Biochemist: The target is a macro domain-containing protein from a Saprospiraceae bacterium, with this sequence: MYQIEKVQGDITRVHTDCIVNAANTWLHGGGGVDGAIHRAAGPELSAECAEYVQENGLLPTGNVMHTTGGDLPVKGVIHTVGPIYREHSPEEADRLLLSCYRNAMAMAESMHYRSIAFPNISTGIYGFPRERAAQLVCRGLKLWQSENWNFVSRVLLVCFDGENLAFYQKYCS

The starting design is a 64-residue minibinder: SIVEFFKKLVELIKEKGLTKKKLGGEPYDIVGAMEKAYVELDDKEEKEELTKITYDFIDYLNNN

Predicted structure:
């Protein structure tokens, strides 16, 4: 059964087995956490992302793909595309956000990673309401704790700012 | 318009032969700005045109 931890910090500097990237569907580094990860990881990670798109097409919202960590202090990066909130019904946006977390957790387990760090997903320019996202993510992660996890034992929620951290403290206590 | 701005920017990059190597970290800033503009646009046709410009730019970067 995994433990859920919450911190404010820079996800590019955490030393979990893997980190999750809040990617775009093009898998090309952009702004925010995505840009920070691509810059810190260096060209190898970016090239793996480009190769994925060349072979498979775009990464759909809610889905995941895996790369090495490049120059990051992690064994791998799990890239996922969160919903752009206003493009969906609230219920569909909720489902898609949970799919990001669920699919990333499943991939980390399949890779035999013991620890995974998540940034905030979709709560920046993609417009997912911060409180709603925190409540939803905490509820999902707590629900899944009772499942059979052979490898993943530590989930770290890394917030760039204090507002998102405060919501996690409220709902994931 | 923001869509016309990005169209002209990509055209200029291609005309000057600026490759991924020569642009360094600027492709991340440019794609980030395109992504922000996409999210903020209301008009469906503008969103579709920006998507095409963004795909064209990324394809150029991957092949140059």
């Amino acid at each position: 059964m995994y433990q859920i931890e919450k911190v404010q910090g820079d996800i590019t500097r955490v030393h979990t087995d893997c980190i999750v990237n809040a990617a775009n569907t093009w898998l090309h580094g952009g702004g925010g956490v995505d840009g920070a990860i691509h810059r810190a990881a260096g060209p190898e990670l970016s090239a793996e992302c480009a190769e994925y798109v060349q072979e498979n097409g775009l990464l759909p919202t809610g889905n995941v793909m895996h790369t090495t960590g490049g120059d990051l202090p992690v064994k791998g990066v799990i890239h996922t595309v969160g919903p752009i909130y206003r493009e969906h019904s609230p219920e569909e946006a909720d489902r898609l956000l949970l799919s990001c977390y669920r699919n990333a957790m499943a991939m980390a387990e399949s890779m035999h990673y013991r620890s995974i760090a998540f940034p905030n997903i979709s709560t920046g320019i993609y417009g997912f309401p911060r409180e709603r996202a925190a409540q939803l993510v905490c509820r999902g992660l707590k629900l899944w704790q009772s499942e059979n996890w052979n490898f993943v034992s530590r989930v770290l929620l890394v917030c760039f700012d204090g507002e998102n951290l405060a919501f996690y403290q409220k709902y994931c206590s | 318009s923001i869509v016309e701005f990005f169209k002209k920017l990509v055209e200029l990059i291609k005309e000057k032969g600026l490759t991924k190597k020569k642009l360094g970290g600027e492709p991340y800033d440019i794609v980030g700005a395109m992504e922000k503009a996409y999210v903020e646009l209301d008009d469906k046709e503008e969103k579709e045109e920006l998507t095409k410009i963004t795909y064209d730019f990324i394809d150029y970067l991957n092949n140059n």

How does it sit?

Structural biologist: All the structures and binding effects here are computed predictions, not laboratory measurements. The binder presents its second and third helices. On helix 2, Tyr28 lies against the target's His28, Gly29, His38 and Arg39 and hydrogen-bonds to its Ser46, while Glu35 reaches the target's Asn24, Trp26, Ile125 and Tyr126. The end of that helix and the following loop meet the target's Arg86. Helix 3 runs past the target's Glu87, Leu58, Trp26 and His28.

Biochemist: For the first step, in which direction does histidine in place of Thr51 push predicted binding?

Structural biologist: Downward. Thr51, on helix 3, has no steady partner. Histidine rests against the target's Trp26 and hydrogen-bonds to it, and the binder's Tyr38 also reaches that ring. But the binder's Tyr28 and Val31 lose the target's His28, and Val31 loses Trp26, which may outweigh the gains. The starting design remains the template, the best so far, on which each mutation is made.

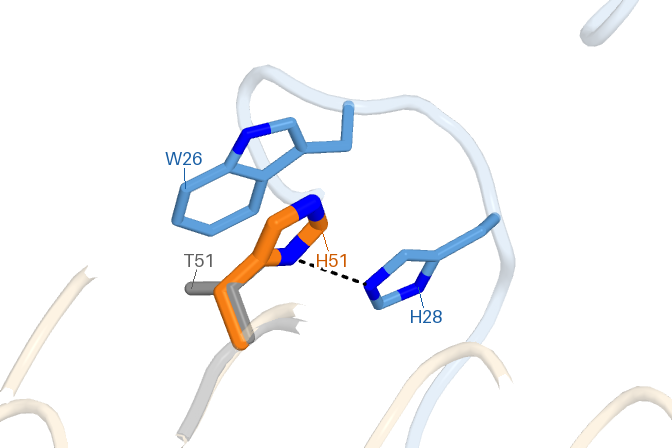
Histidine in place of Thr51 near the target's Trp26 and His28, with the old side chain gray, the new one orange and target residues blue. The close-ups each come from a single predicted structure, whose polar contacts are dashed; only those that persist from model to model count as bonds in the text.

Biochemist: Is the variant with proline in place of Glu40 predicted to be the better binder?

Structural biologist: No, it is predicted to be far worse, with no reliable bound arrangement. Glu40, at the end of helix 2, hydrogen-bonds through its backbone to the target's Arg86. Proline lacks an amide hydrogen and restricts the backbone, so it probably distorts that end of the helix.

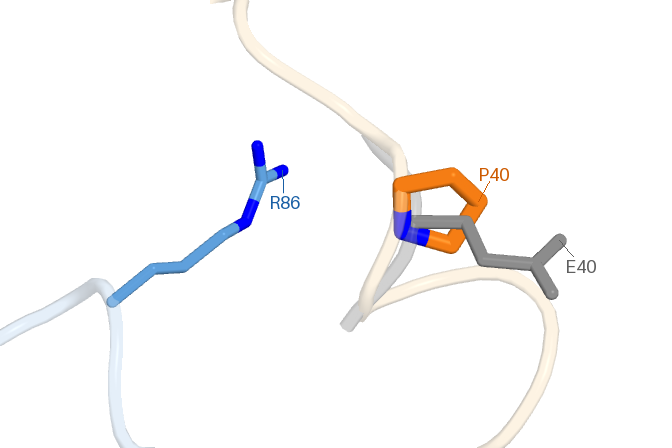
Proline in place of Glu40, laid onto the template's pose beside the target's Arg86.

Biochemist: Does arginine in place of Glu35 weaken the modelled interaction?

Structural biologist: Yes, severely, and the binder's position becomes uncertain. Glu35 fits among the target's Asn24, Trp26, Ile125 and Tyr126, hydrogen-bonding to the tyrosine. The target's Asp34 is close, so a positive charge looks attractive, but arginine may be too long for the space and cannot accept a hydrogen bond as glutamate does.

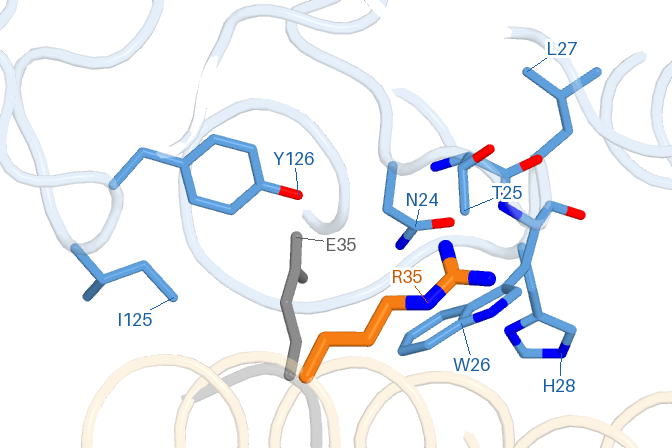
Arginine in place of Glu35, laid onto the template's pose near the target's Asn24, Trp26, Ile125 and Tyr126.

Biochemist: With phenylalanine in place of Lys47, would predicted binding suffer?

Structural biologist: Yes, badly, and no convincing complex emerges. Lys47, on helix 3, forms a salt bridge with the target's Glu87, despite lying near the target's positive Arg86. Phenylalanine gives up that pairing and puts a bulky nonpolar ring among charges, either of which could be the trouble.

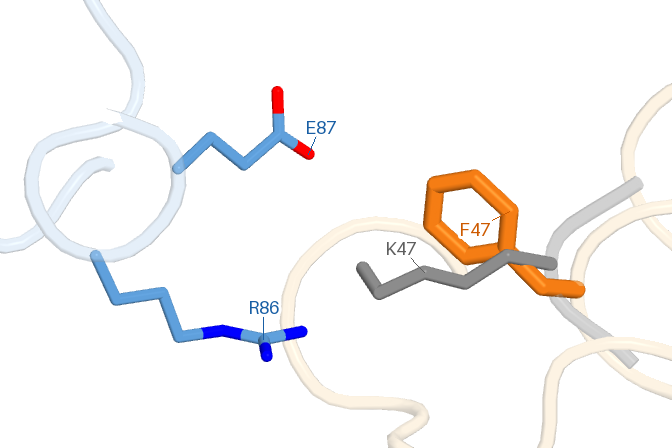
Phenylalanine in place of Lys47, with the target's Arg86 and Glu87.

Biochemist: Take glutamate in place of Asp29. Does computed binding drop?

Structural biologist: No, it holds about steady. Asp29, on helix 2, makes a salt bridge with the target's Arg39, whereas the longer glutamate only grazes it. That exact pairing seems to contribute little, though both residues keep a negative charge nearby. The template retains aspartate.

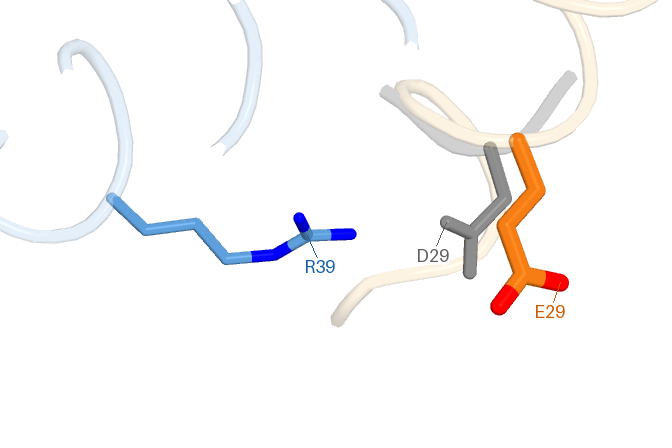
Glutamate in place of Asp29, beside the target's Arg39.

Biochemist: Is isoleucine in place of Leu61 a predicted gain in affinity?

Structural biologist: No, predicted affinity is essentially unchanged. Leu61, late in helix 3, leans on the target's His28. Isoleucine, branching closer to the backbone, hardly reaches it, while the binder's Lys36 picks up the target's Ile125. The loss may be minor or offset, and leucine stays.

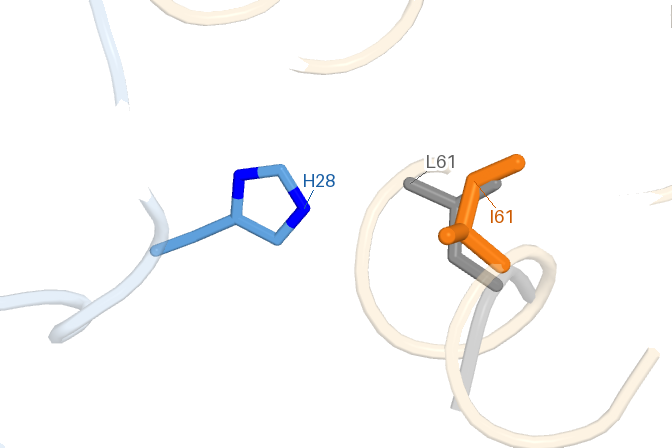
Isoleucine in place of Leu61, beside the target's His28.

Biochemist: Which way does serine in place of Asp42 move predicted binding?

Structural biologist: Hardly anywhere. Asp42, in the loop after helix 2, forms a salt bridge with the target's Arg86. The small, neutral serine makes only glancing contact, and the binder's Val31 slips off the target's Trp26. The bridge appears dispensable, perhaps because the binder's backbone also holds that arginine. The template is unchanged.

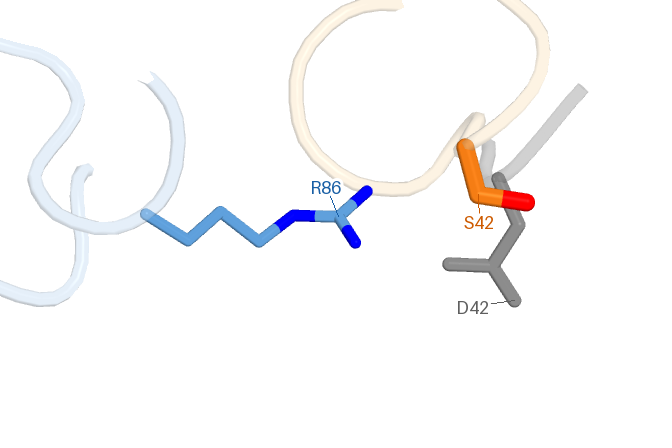
Serine in place of Asp42, beside the target's Arg86.

Biochemist: Is leucine in place of Tyr55 expected to give the better binder?

Structural biologist: Yes, it is predicted to bind better. Tyr55, on helix 3, lies against the target's Leu58. Leucine settles against the target's Trp26 instead, and the binder's Val39 gains contact with the target's Ile125. A smaller hydrophobic side chain may let the surfaces fit more closely. Leu55 joins the template.

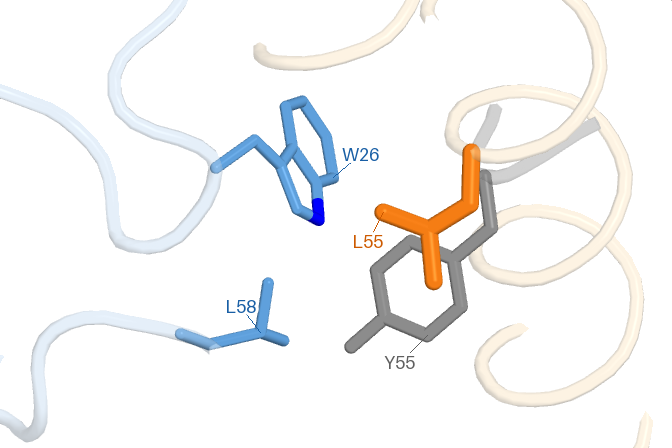
Leucine in place of Tyr55, with the target's Trp26 and Leu58.

Biochemist: Does proline in place of Leu41 weaken the predicted interaction?

Structural biologist: Yes, greatly, leaving no trustworthy placement for the binder. Leu41 sits in the loop and makes a backbone hydrogen bond to the target's Arg86. As at position 40, proline's rigid ring probably disturbs the backbone shape that meets this arginine.

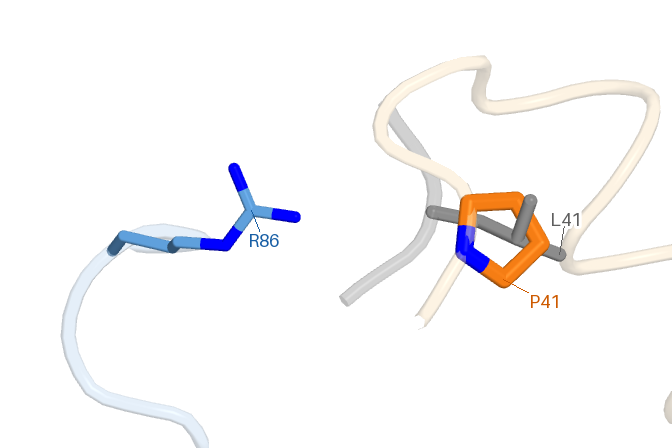
Proline in place of Leu41, laid onto the template's pose beside the target's Arg86.

Biochemist: If we had leucine in place of Val39, would modelled binding suffer?

Structural biologist: Yes, by a large margin. Both residues, near the end of helix 2, touch the target's Ile84, Ile125 and Tyr126 and keep a backbone hydrogen bond to its Arg86. The changes lie elsewhere: the binder's Glu35 moves away from the target's Ile125 and Asp34, and Glu40 loses its bond to Arg86. I infer that the extra bulk nudges the helix out of position.

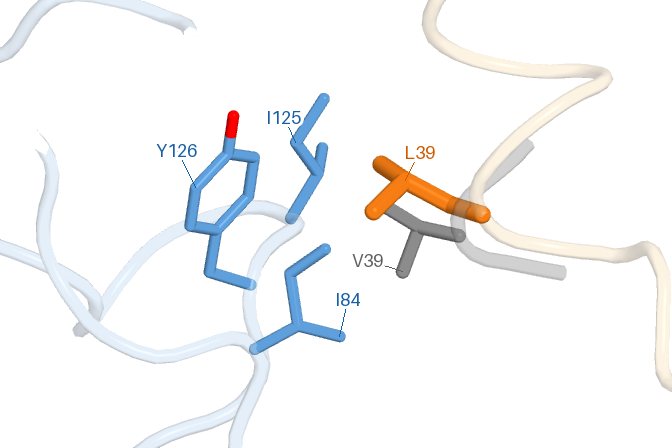
Leucine in place of Val39, with the target's Ile84, Ile125 and Tyr126.

Biochemist: Consider arginine in place of Glu35 again, now with Leu55 present. Does predicted binding drop?

Structural biologist: Yes, steeply, again without a dependable bound structure. Glu35 has the same partners as before, including its hydrogen bond to the target's Tyr126, and the change on helix 3 apparently does nothing to accommodate arginine there.

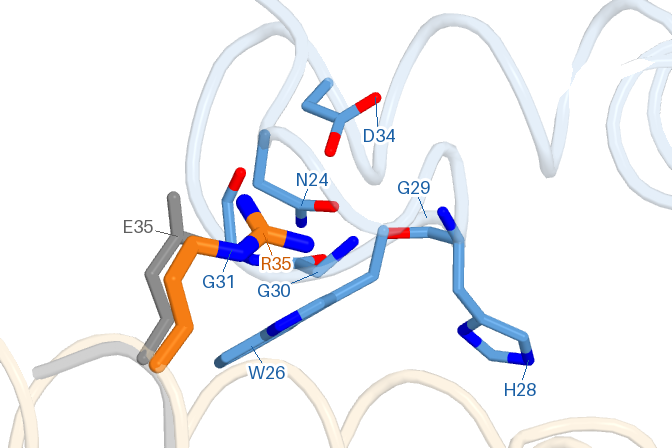
Arginine in place of Glu35, laid onto the template's pose near the target's Asn24, Trp26 and Asp34.

Biochemist: Does threonine in place of Glu35 bring a computed gain in affinity?

Structural biologist: No, computed affinity falls sharply. Threonine still touches the target's Tyr126 but loses the hydrogen bond, along with the target's Asn24, Trp26 and Ile125. The binder's Val39 loses Ile125 too. Removing the like charge near the target's Asp34 does not compensate, which suggests that glutamate's reach and hydrogen bonding matter more.

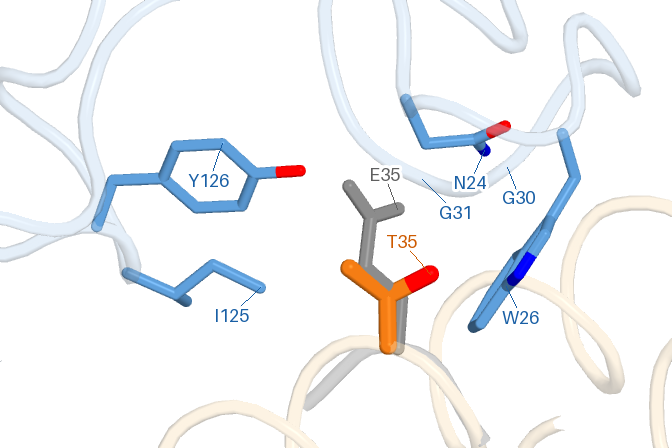
Threonine in place of Glu35, with the target's Asn24, Trp26, Ile125 and Tyr126.

Biochemist: Where does methionine in place of Glu40 take predicted binding?

Structural biologist: It stays about level. Methionine suits a helix and preserves the backbone hydrogen bond to the target's Arg86, while the binder's Glu35 adds one to the target's Asn24. Set beside the proline result, this suggests that backbone shape matters more here than charge. Glu40 remains.

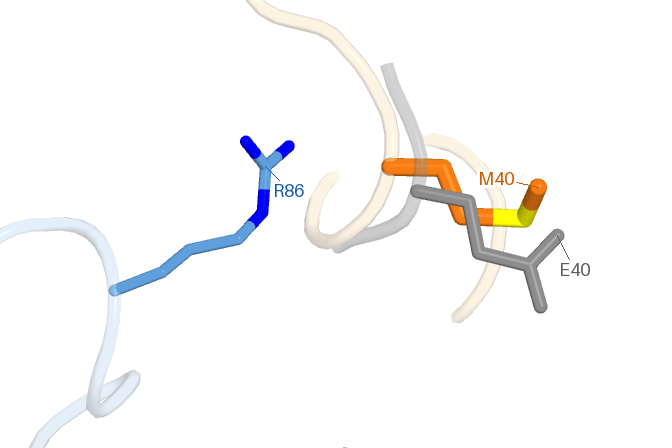
Methionine in place of Glu40, beside the target's Arg86.

Biochemist: Is the variant with valine in place of Thr54 predicted to bind better?

Structural biologist: Yes, the prediction improves. Both residues sit on helix 3 against the target's Trp26, although the binder's Leu55 loses that contact in this variant. Valine has threonine's shape with a methyl replacing the hydroxyl, which plausibly makes a better surface for an aromatic ring. Val54 is carried forward.

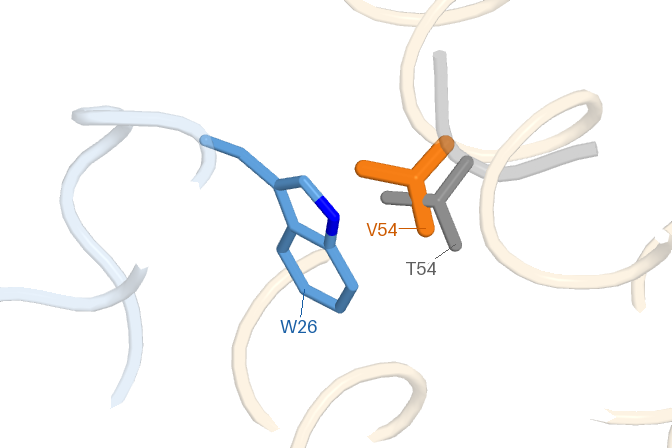
Valine in place of Thr54, beside the target's Trp26.

Biochemist: Does proline in place of Glu35 weaken the computed interaction?

Structural biologist: Yes, drastically, and the binder finds no well-defined position. Proline cannot supply glutamate's hydrogen bond to the target's Tyr126 or match its reach, and it may also kink helix 2.

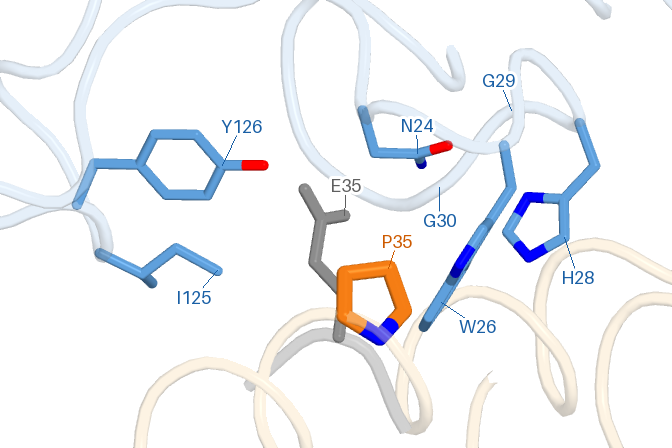
Proline in place of Glu35, with the target's Asn24, Trp26, Ile125 and Tyr126.

Biochemist: With arginine in place of Pro27, would predicted binding suffer?

Structural biologist: No, it would improve. Either residue, early in helix 2, only brushes the target's His28. Nearby, the binder's Gly25 gains a backbone hydrogen bond to the target's Arg39, while Leu55 loses a contact with the target's Leu58. Arginine's own contacts don't explain the gain, but removing proline may let the neighboring backbone adjust. Arg27 enters the template.

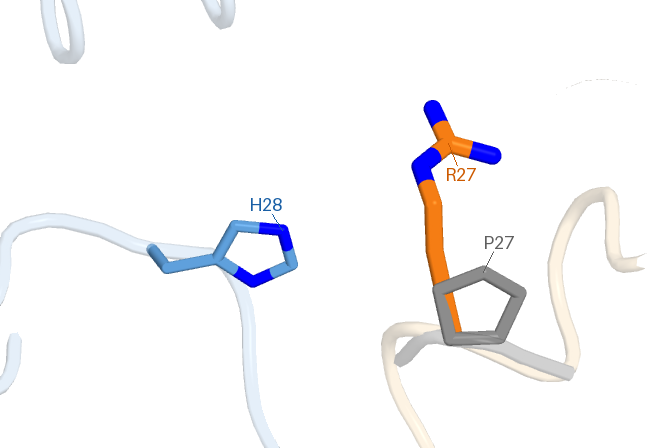
Arginine in place of Pro27, beside the target's His28.

Biochemist: Return to histidine in place of Thr51, on this template. Does modelled binding drop?

Structural biologist: No, this time it climbs. Threonine scarcely reaches the target's Trp26, whereas histidine again lies against it and forms a hydrogen bond. The binder's Val31 still loses Trp26, but the contacts with the target's His28 survive, and Arg27 now rests on His28 too. That may explain the reversal, though no variant isolates whether Arg27, Val54 or Leu55 makes it possible. His51 is kept.

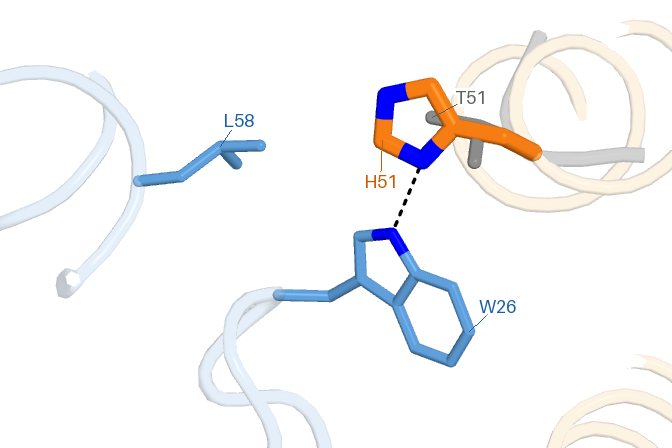
Histidine in place of Thr51, with the target's Trp26 and Leu58.

Biochemist: Is glutamine in place of Asp42 expected to raise affinity?

Structural biologist: No, expected affinity is about the same. Glutamine lies against the target's Arg86 without the salt bridge. Like serine, it suggests that this loop position needs no negative charge. Asp42 stays.

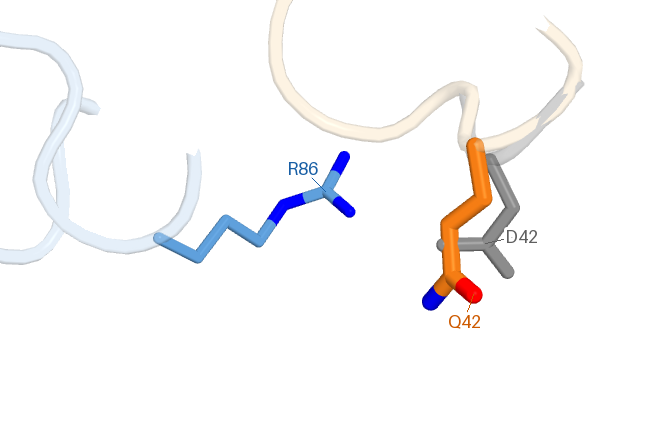
Glutamine in place of Asp42, beside the target's Arg86.

Biochemist: In which direction does isoleucine in place of Val54 push predicted binding?

Structural biologist: Neither way to speak of. Both branched, nonpolar side chains touch the target's Trp26, and the extra carbon brings no new partner. The template keeps valine.

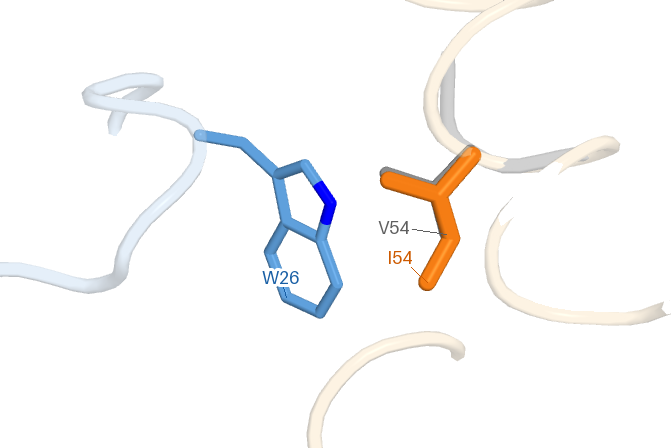
Isoleucine in place of Val54, beside the target's Trp26.

Biochemist: Which design comes out best overall?

Structural biologist: The one carrying Arg27, His51, Val54 and Leu55. It is predicted to bind far better than the starting design, with a confidently modelled interface. Its sequence is: SIVEFFKKLVELIKEKGLTKKKLGGERYDIVGAMEKAYVELDDKEEKEELHKIVLDFIDYLNNN

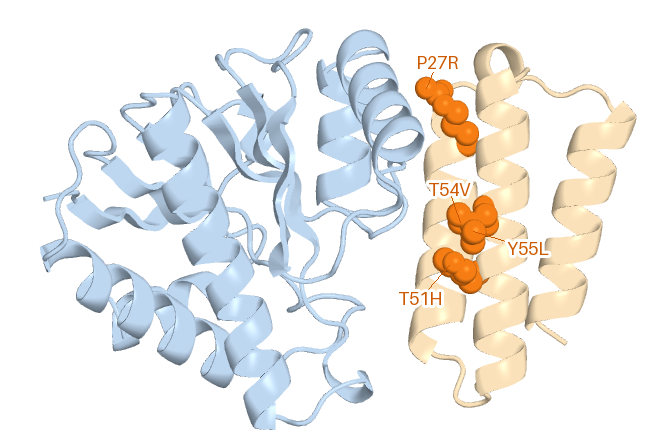
The whole final complex, with the target pale blue, the binder pale orange and side chains that differ from the start as orange spheres.

Biochemist: So what does this target want from a binder?

Structural biologist: The predictions favor close, largely nonpolar cover for the target's Trp26: valine or isoleucine at binder position 54, leucine at 55, and a hydrogen-bonding histidine at 51, which helps only in the later setting, where contacts with the target's His28 hold. The binder's Tyr28, Tyr38 and Ile58 also line the interface, though their importance is untested.

They favor keeping the binder's Glu35 for its reach and its hydrogen bond to the target's Tyr126, the compact Val39 against the target's Ile84 and Tyr126, and Lys47 opposite the target's Glu87. The backbone of binder positions 39 to 41 should stay able to hydrogen-bond to the target's Arg86, and arginine is preferred over proline at 27. Positions 29, 40, 42 and 61 allow some latitude. The changes they disfavor are proline at 35, 40 or 41, arginine or threonine at 35, the bulkier leucine at 39, and phenylalanine at 47.